The target is a DUF4625 domain-containing protein from a Bacteroidota bacterium.

Target sequence: MHKLTLYIAGSVQLLLLLFTSSCQSDDMNFVYPVEPEILSVEVSPLQVQEFSDSLLFTISYRDGDGDIGWPEGDSLPLYIKDIRLPDADRFFISPQAPLGSQISIEGQLNVHLPNTFRLGTGSQEITRFEVWLTDRAGHQSNVVLTEEVVIYE

Starting minibinder sequence: DEEKKLRRRMRLFFKLMRKHMQEAAQRRAAAKSYEEYPPPSDDEGGKVYKPPPPDPLIYYSPRAFAAMFKAMMKALEKQ

Modelled complex:
Amino acid sequence: MHKLTLYIAGSVQLLLLLFTSSCQSDDMNFVYPVEPEILSVEVSPLQVQEFSDSLLFTISYRDGDGDIGWPEGDSLPLYIKDIRLPDADRFFISPQAPLGSQISIEGQLNVHLPNTFRLGTGSQEITRFEVWLTDRAGHQSNVVLTEEVVIYE
Amino acid sequence: DEEKKLRRRMRLFFKLMRKHMQEAAQRRAAAKSYEEYPPPSDDEGGKVYKPPPPDPLIYYSPRAFAAMFKAMMKALEKQ
């Protein structure tokens, strides 16, 4: 019988519950959850000649406490990952609501990315993009995978 | 033949990047300030703030652009 182990496990679980409860501000009058959410991402065009132009990403989002964007250009909270590449491209977003406000927001972000190149020697390549963002509290949004983009010679 | 194709692709890549950077600078210069649109009053609970119209709402990062350029140049140096 390991009664001491049961007491330690029970105390740790109770302590974790207390900490998680105290870290939540669920009583705020937010229309949306405080975690950011990407509602949709459109990429256009879906077929593009290599090097002819950039892709346009039209991103619709919402956030419950409006902490999207940063006053400083170094934070780069928006991620667009071309699945052909090892790393995501990162983008600056200016504050979408006044700093210090805690209000639900709905918005749209228009991002241009010049990923209209082939990495190989084939006559065309197909890629997709993963899109997500982070808020100032460190919450990460859902990840949205775009439609296929065909890049042809 | 292959060297000519690579040289042409690099020229087109630089042209695309130059166009992209110029257009980005124009969008950045045309961007509006968002502090002119105050959020709803707390007295009217349940309000959703909709930031000013979305044109242009995001400045892309030159670092992302530079990473792509670096990858292309690395491939060229291996030729």

All structures and binding outcomes described here are computed predictions rather than measurements.

The first round changes the binder's M to E at position 68, and the result is predicted to bind far worse than the start. M68, in the second helix, lies against the target's P114 and F117. Glutamate gives up that nonpolar contact and sits near the target's D89, so lost packing and charge repulsion probably both contribute. The binder shifts, and its L16 and M17 also leave P114.

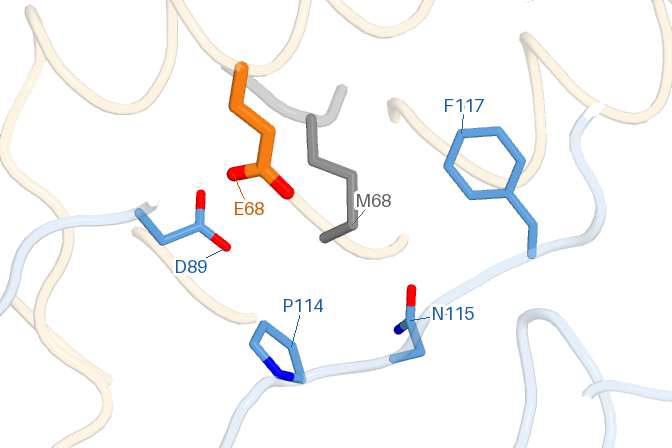
M to E at position 68 near the target's D89, P114 and F117, with the old side chain gray, the new one orange and target residues blue. Here and below, any dashes link polar atoms that lie close in one sampled model; some don't hold up in repeat predictions, and the text doesn't count them.

Round two makes three loop changes: Y to A at position 34, P to A at position 56 and Y to L at position 59. Together they are expected to help, and this design becomes the incumbent. Y34 only grazed the target's P95, and A34 makes no lasting contact, while A56 newly reaches the target's N110. As the binder resettles, position 59 trades the target's F92 for F91 and V111, and the backbones of binder L57 and L59 hydrogen-bond to target N110 and H112. Pairing with this strand edge may explain the gain, though no single change can take the credit.

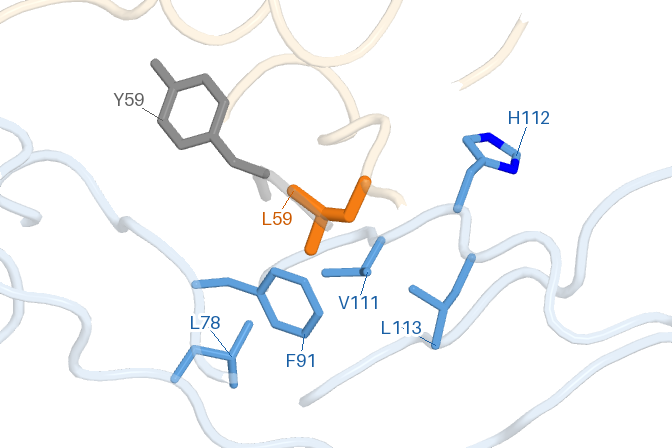
Y to L at position 59 with the target's F91, V111 and H112, the old binder overlaid on the new pose.

With Y to L at position 60, round three is predicted to bind much worse. Either loop residue just brushes the target's F91, so the local contacts explain little. Elsewhere, the salt bridge from binder R63 to target D87 is among the losses.

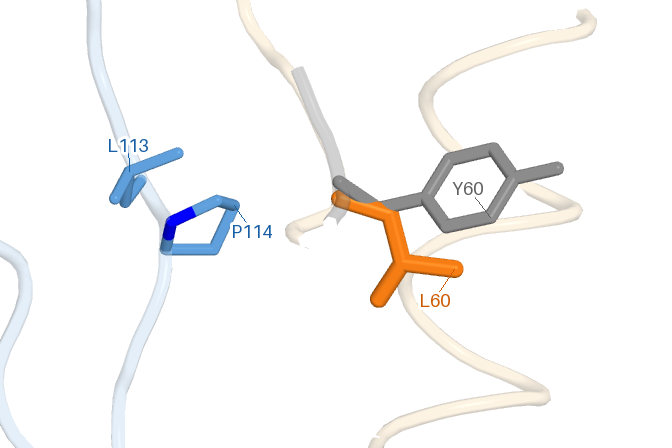
Y to L at position 60 beside the target's L113 and P114.

Round four pairs H to Q at position 20 with M to V at position 72, and is expected to hurt badly. In the first helix, Q20 keeps the histidine's contact with the target's P114 and adds hydrogen bonds to S54 and the H112 backbone. Neither residue at 72 engages the target. Binder L16 loses target F117 and binder A56 loses target N110, but the blame cannot be divided between the changes.

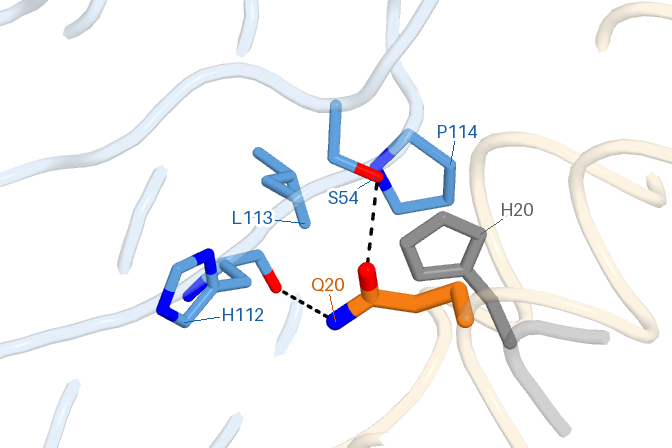
H to Q at position 20 with the target's S54, H112 and P114.

A to R at position 67, in round five, leaves predicted binding far worse. The second-helix alanine rests against the target's L119, whereas arginine forms a salt bridge with D89. Binder S61 and R63 lose their hydrogen bonds to target D89 and A88, suggesting that the long side chain disrupts an existing polar network.

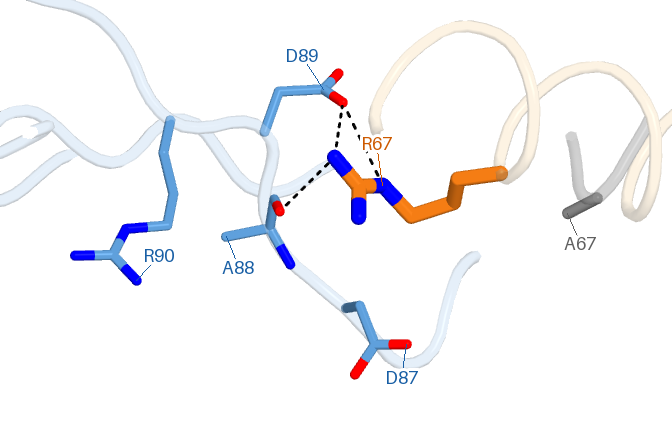
A to R at position 67 near the target's D87, A88 and D89, the old binder overlaid on the new pose.

Round six tries R to V at position 28, which is expected to hurt. Arginine reaches from the first helix to hydrogen-bond with the backbone of the target's G73, something valine cannot do. Losing that tether may be why the binder moves and gives up contacts with target F117, E106 and N110.

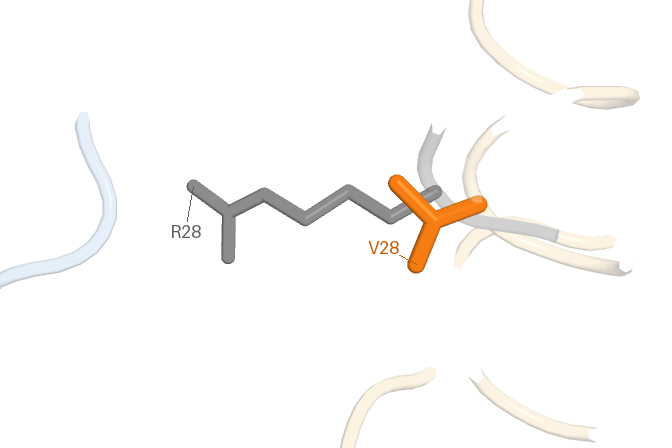
R to V at position 28, the old binder overlaid on the new pose, with no target residue near enough to draw.

Round seven combines P to R at position 54 with A to S at position 64. The design is predicted to bind better and takes over as the incumbent. In the loop, P54 touched the target's L109; R54 lies against Q96 and makes backbone hydrogen bonds with Q108 and N110. Unlike proline, it has a backbone NH to offer a strand. In the second helix, S64 exchanges alanine's contact with target F117 for hydrogen bonds to D89 and N115. The binder repositions, and either change could be behind the gain.

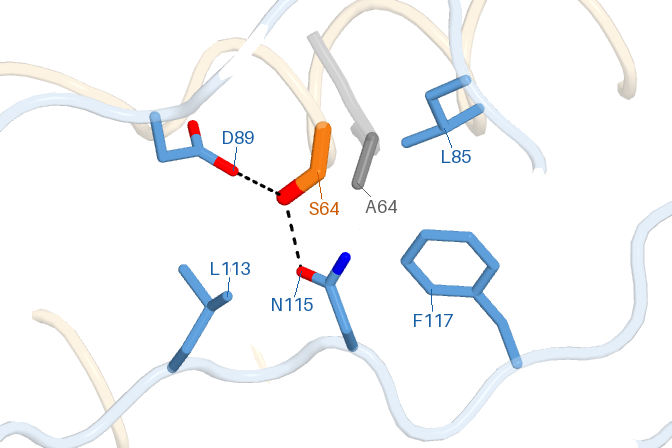
A to S at position 64 among the target's D89, N115 and F117.

In round eight, I to P at position 58 is expected to make little difference, and the incumbent stays. Both residues lean on the target's F91, so proline seems an adequate nonpolar substitute at this point in the loop.

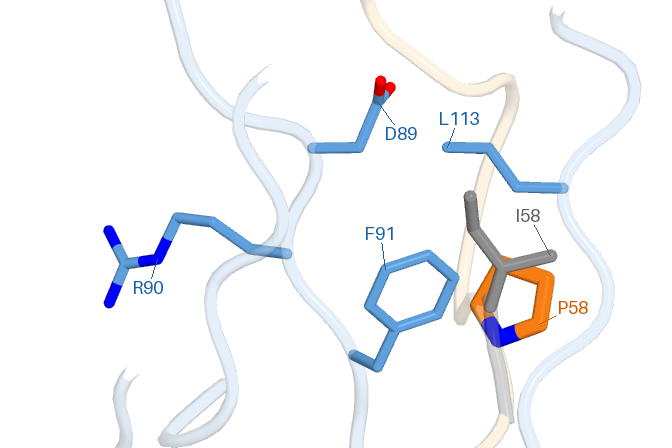
I to P at position 58 beside the target's D89, R90 and F91.

P to A at position 51 and A to R at position 75 make up round nine, which is predicted to bind far worse. The loop proline touched the target's G107, while alanine meets Q96 and hydrogen-bonds to E106 backbone to backbone. Position 75, in the second helix, has no stable contact before or after. The first helix loosens, with binder R9, L12 and L16 losing contacts to target R118, F51 and D53, respectively.

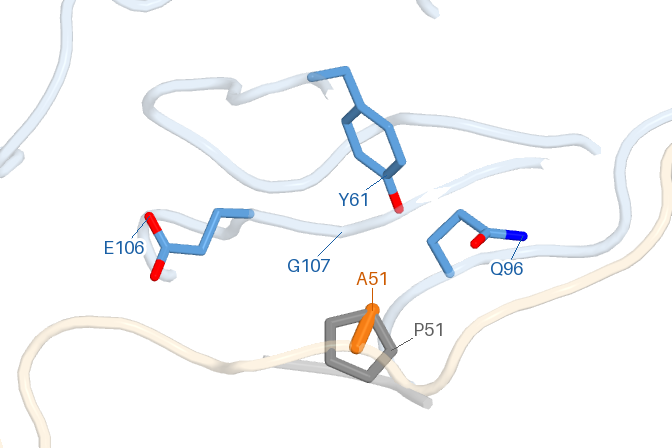
P to A at position 51 with the target's Q96, E106 and G107.

Round ten takes A to R at position 75 alone, and it too is expected to hurt greatly. Where alanine had no partner, arginine now forms a salt bridge with the target's E50 and hydrogen bonds to the R118 and G120 backbones, close to R118's positive charge. Binder R9 already uses this site, so crowding of like charges is a plausible cause. Arginine at 75 could also account for the previous round's loss, although it makes no such contacts there.

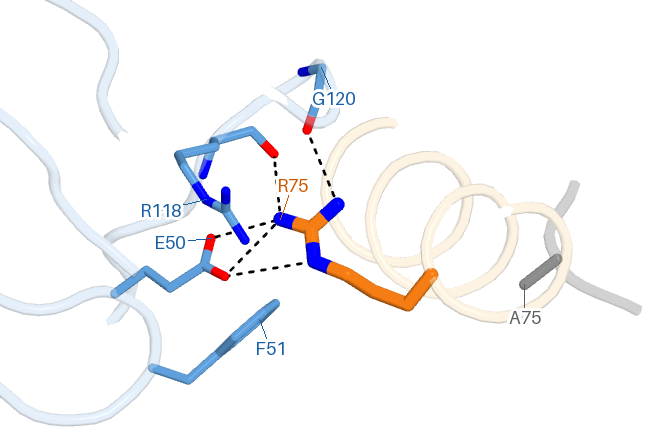
A to R at position 75 near the target's E50, R118 and G120, the old binder overlaid on the new pose.

Round eleven changes F to M at position 13 and R to T at position 27, both in the first helix. Predicted binding is much worse. Methionine still touches the target's F51, but threonine loses the arginine's hydrogen bond and packing with H112. Either that loss or the missing aromatic ring could be responsible.

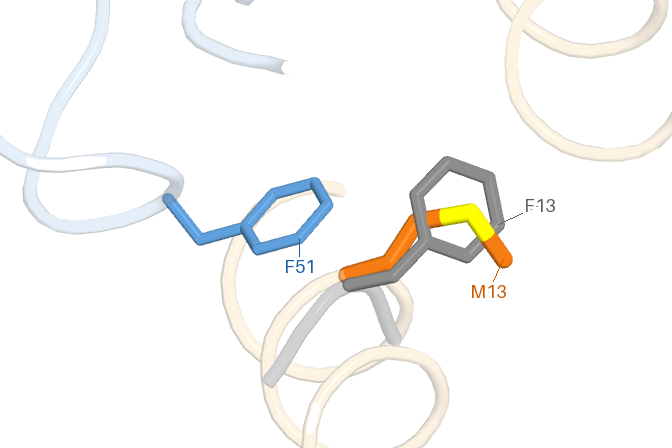
F to M at position 13 beside the target's F51.

For round twelve, R to K at position 9 is expected to hurt severely. From the first helix, R9 forms a salt bridge with the target's E50, lies against F51 and hydrogen-bonds to the R118 backbone. Lysine holds none of these, and as the binder moves, its L12, F13 and L16 all leave F51. Arginine's flat guanidinium group, which can serve several partners at once, appears to anchor this helix.

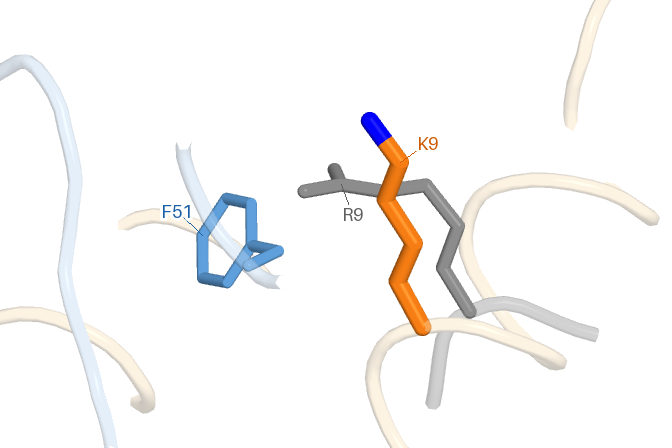
R to K at position 9 with the target's F51, the old binder overlaid on the new pose.

Round thirteen, D to K at position 55, is predicted to bind worse. This loop position only skims the target's N110 with either charge. Binder R27 loses its hydrogen bond to target H112, but nothing local explains the result.

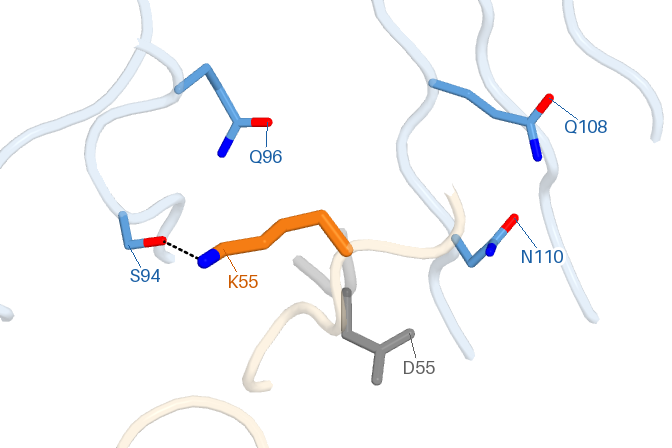
D to K at position 55 near the target's Q96, Q108 and N110.

Round fourteen makes A to R at position 67 together with A to I at position 71, and the pair is expected to hurt. A67 touches the target's L85 in this incumbent; arginine instead bonds to D89 and the D87 backbone. I71 adds nonpolar contact with target L85 and F117 where alanine had none, but binder R63 loses target D87 and binder L16 loses target D53 and P114. As before, arginine may be displacing its neighbours' interactions. Because the incumbent differs from round five's, the milder loss cannot be credited to isoleucine.

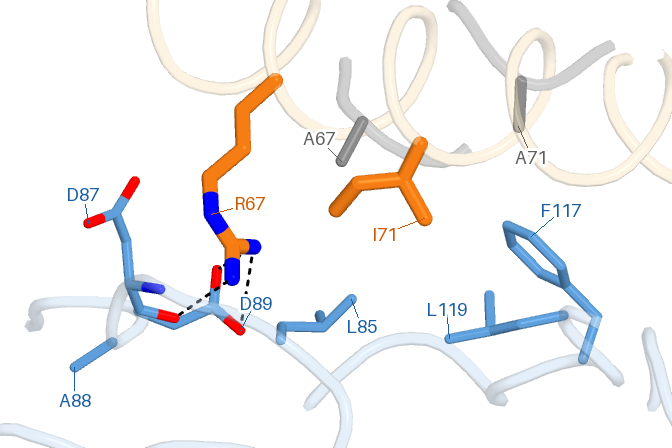
A to R at position 67 and A to I at position 71 with the target's L85, D87, D89 and F117, the old binder overlaid on the new pose.

With V to A at position 48 and Y to F at position 49, round fifteen is predicted to bind worse. In this stretch of loop, F49 preserves the tyrosine's packing against the target's A97, I103 and I105 and its backbone bonds to S104 and E106. The smaller A48 no longer reaches target V31. That is the visible loss, though the missing tyrosine hydroxyl may also matter.

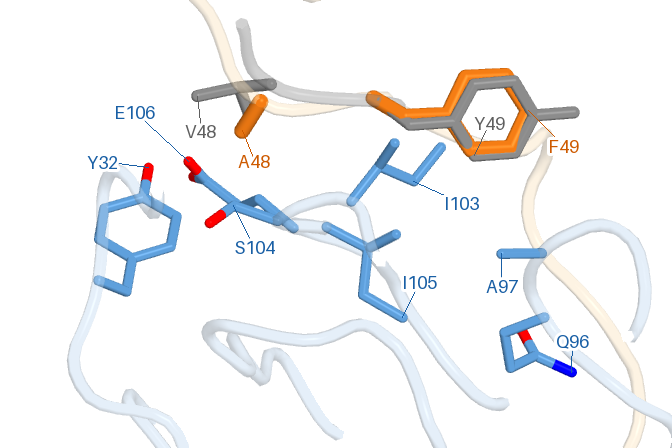
V to A at position 48 and Y to F at position 49 with the target's Y32, A97, I103 and I105.

Y to D at position 60, in round sixteen, is expected to help and gives a new incumbent. Tyrosine was touching the target's L76, while aspartate has no persistent partner. The gains are in the first helix: binder R9 adds a hydrogen bond to the target's G120 backbone, binder F13 reaches target F117, and binder L16 moves from target D53 and P114 to N115. Since leucine here fared badly in an earlier design, simply removing the ring is an unlikely explanation. A small polar residue may suit the loop's shape, but the contacts do not settle it.

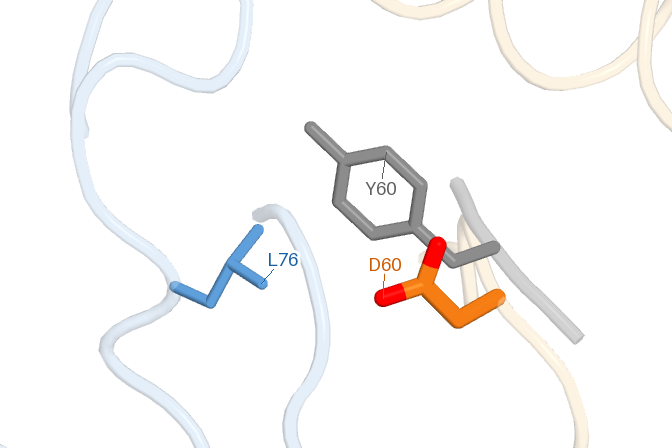
Y to D at position 60 beside the target's L76.

Round seventeen applies R to K at position 9 to this incumbent, and predicted binding is again far worse. Lysine stays against the target's F51 and near the positive R118, but loses the E50 salt bridge and the bonds to the R118 and G120 backbones. Positive charge alone seems insufficient.

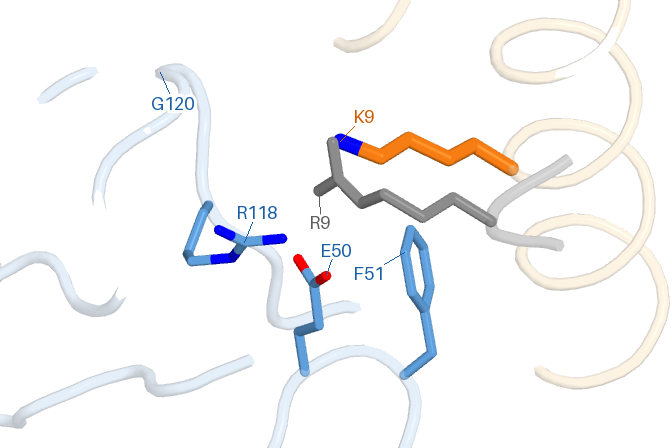
R to K at position 9 with the target's E50, F51, R118 and G120.

Round eighteen combines R to S at position 9 with A to E at position 56. It is expected to hurt greatly, and the binder cannot be placed reliably, so its new contacts are unknown. Serine is too short to replace R9's network, which fits the lysine results. An effect of glutamate at 56, where the backbone had paired with the target's N110, cannot be excluded.

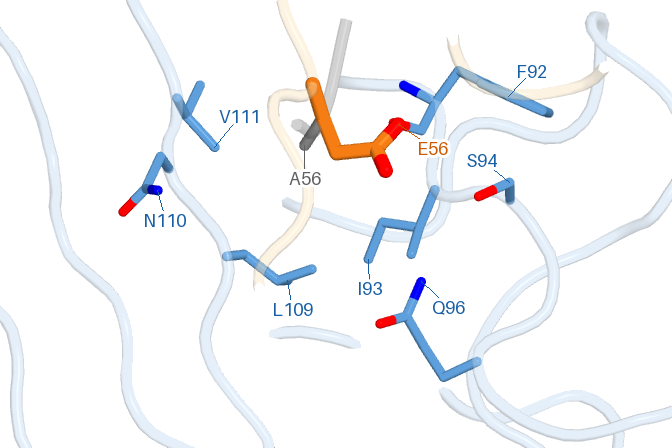
A to E at position 56 near the target's F92, Q96 and N110.

The best design overall comes from round sixteen and carries the changes from rounds two and seven as well. It is predicted to bind far better than the start, with a confidently modelled interface.

Final sequence: DEEKKLRRRMRLFFKLMRKHMQEAAQRRAAAKSAEEYPPPSDDEGGKVYKPPPRDALILDSPRSFAAMFKAMMKALEKQ

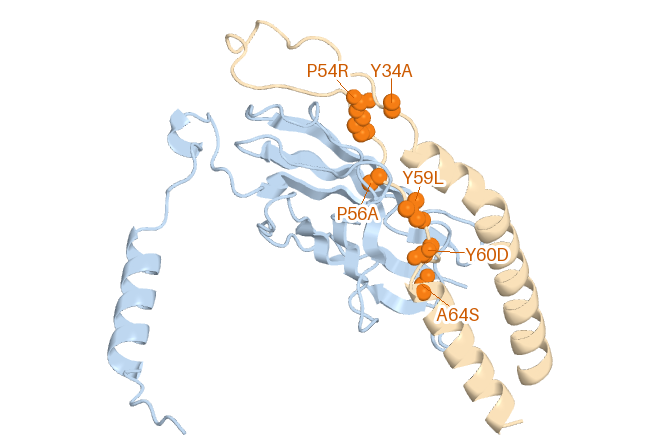
The whole final complex, with the target pale blue, the binder pale orange and side chains that differ from the start as orange spheres.

Against this target, the predictions most clearly favor arginine at binder position 9, tying together the target's E50, F51 and the R118 and G120 backbones. They also favor nonpolar side chains on the helices: binder L12 and L16 cover target F51, while binder F13, F65 and M68 gather around target F117. Along the loop, the preferred design has V48 and Y49 against the target's I105 and its neighbours, backbone pairing from positions 49, 54, 56 and 57, and nonpolar residues at 58 and 59 against target F91 and F92. Aspartate is favored at 60, while A34, R54, A56, L59 and S64 are supported only in their combinations.

The predictions disfavor lysine at 9 or 55, valine at 28, leucine at 60, glutamate at 68 and arginine at 67 or 75. Those last two arginines can form new salt bridges and still leave predicted binding worse, so an added contact has to be weighed against the interactions it may disturb.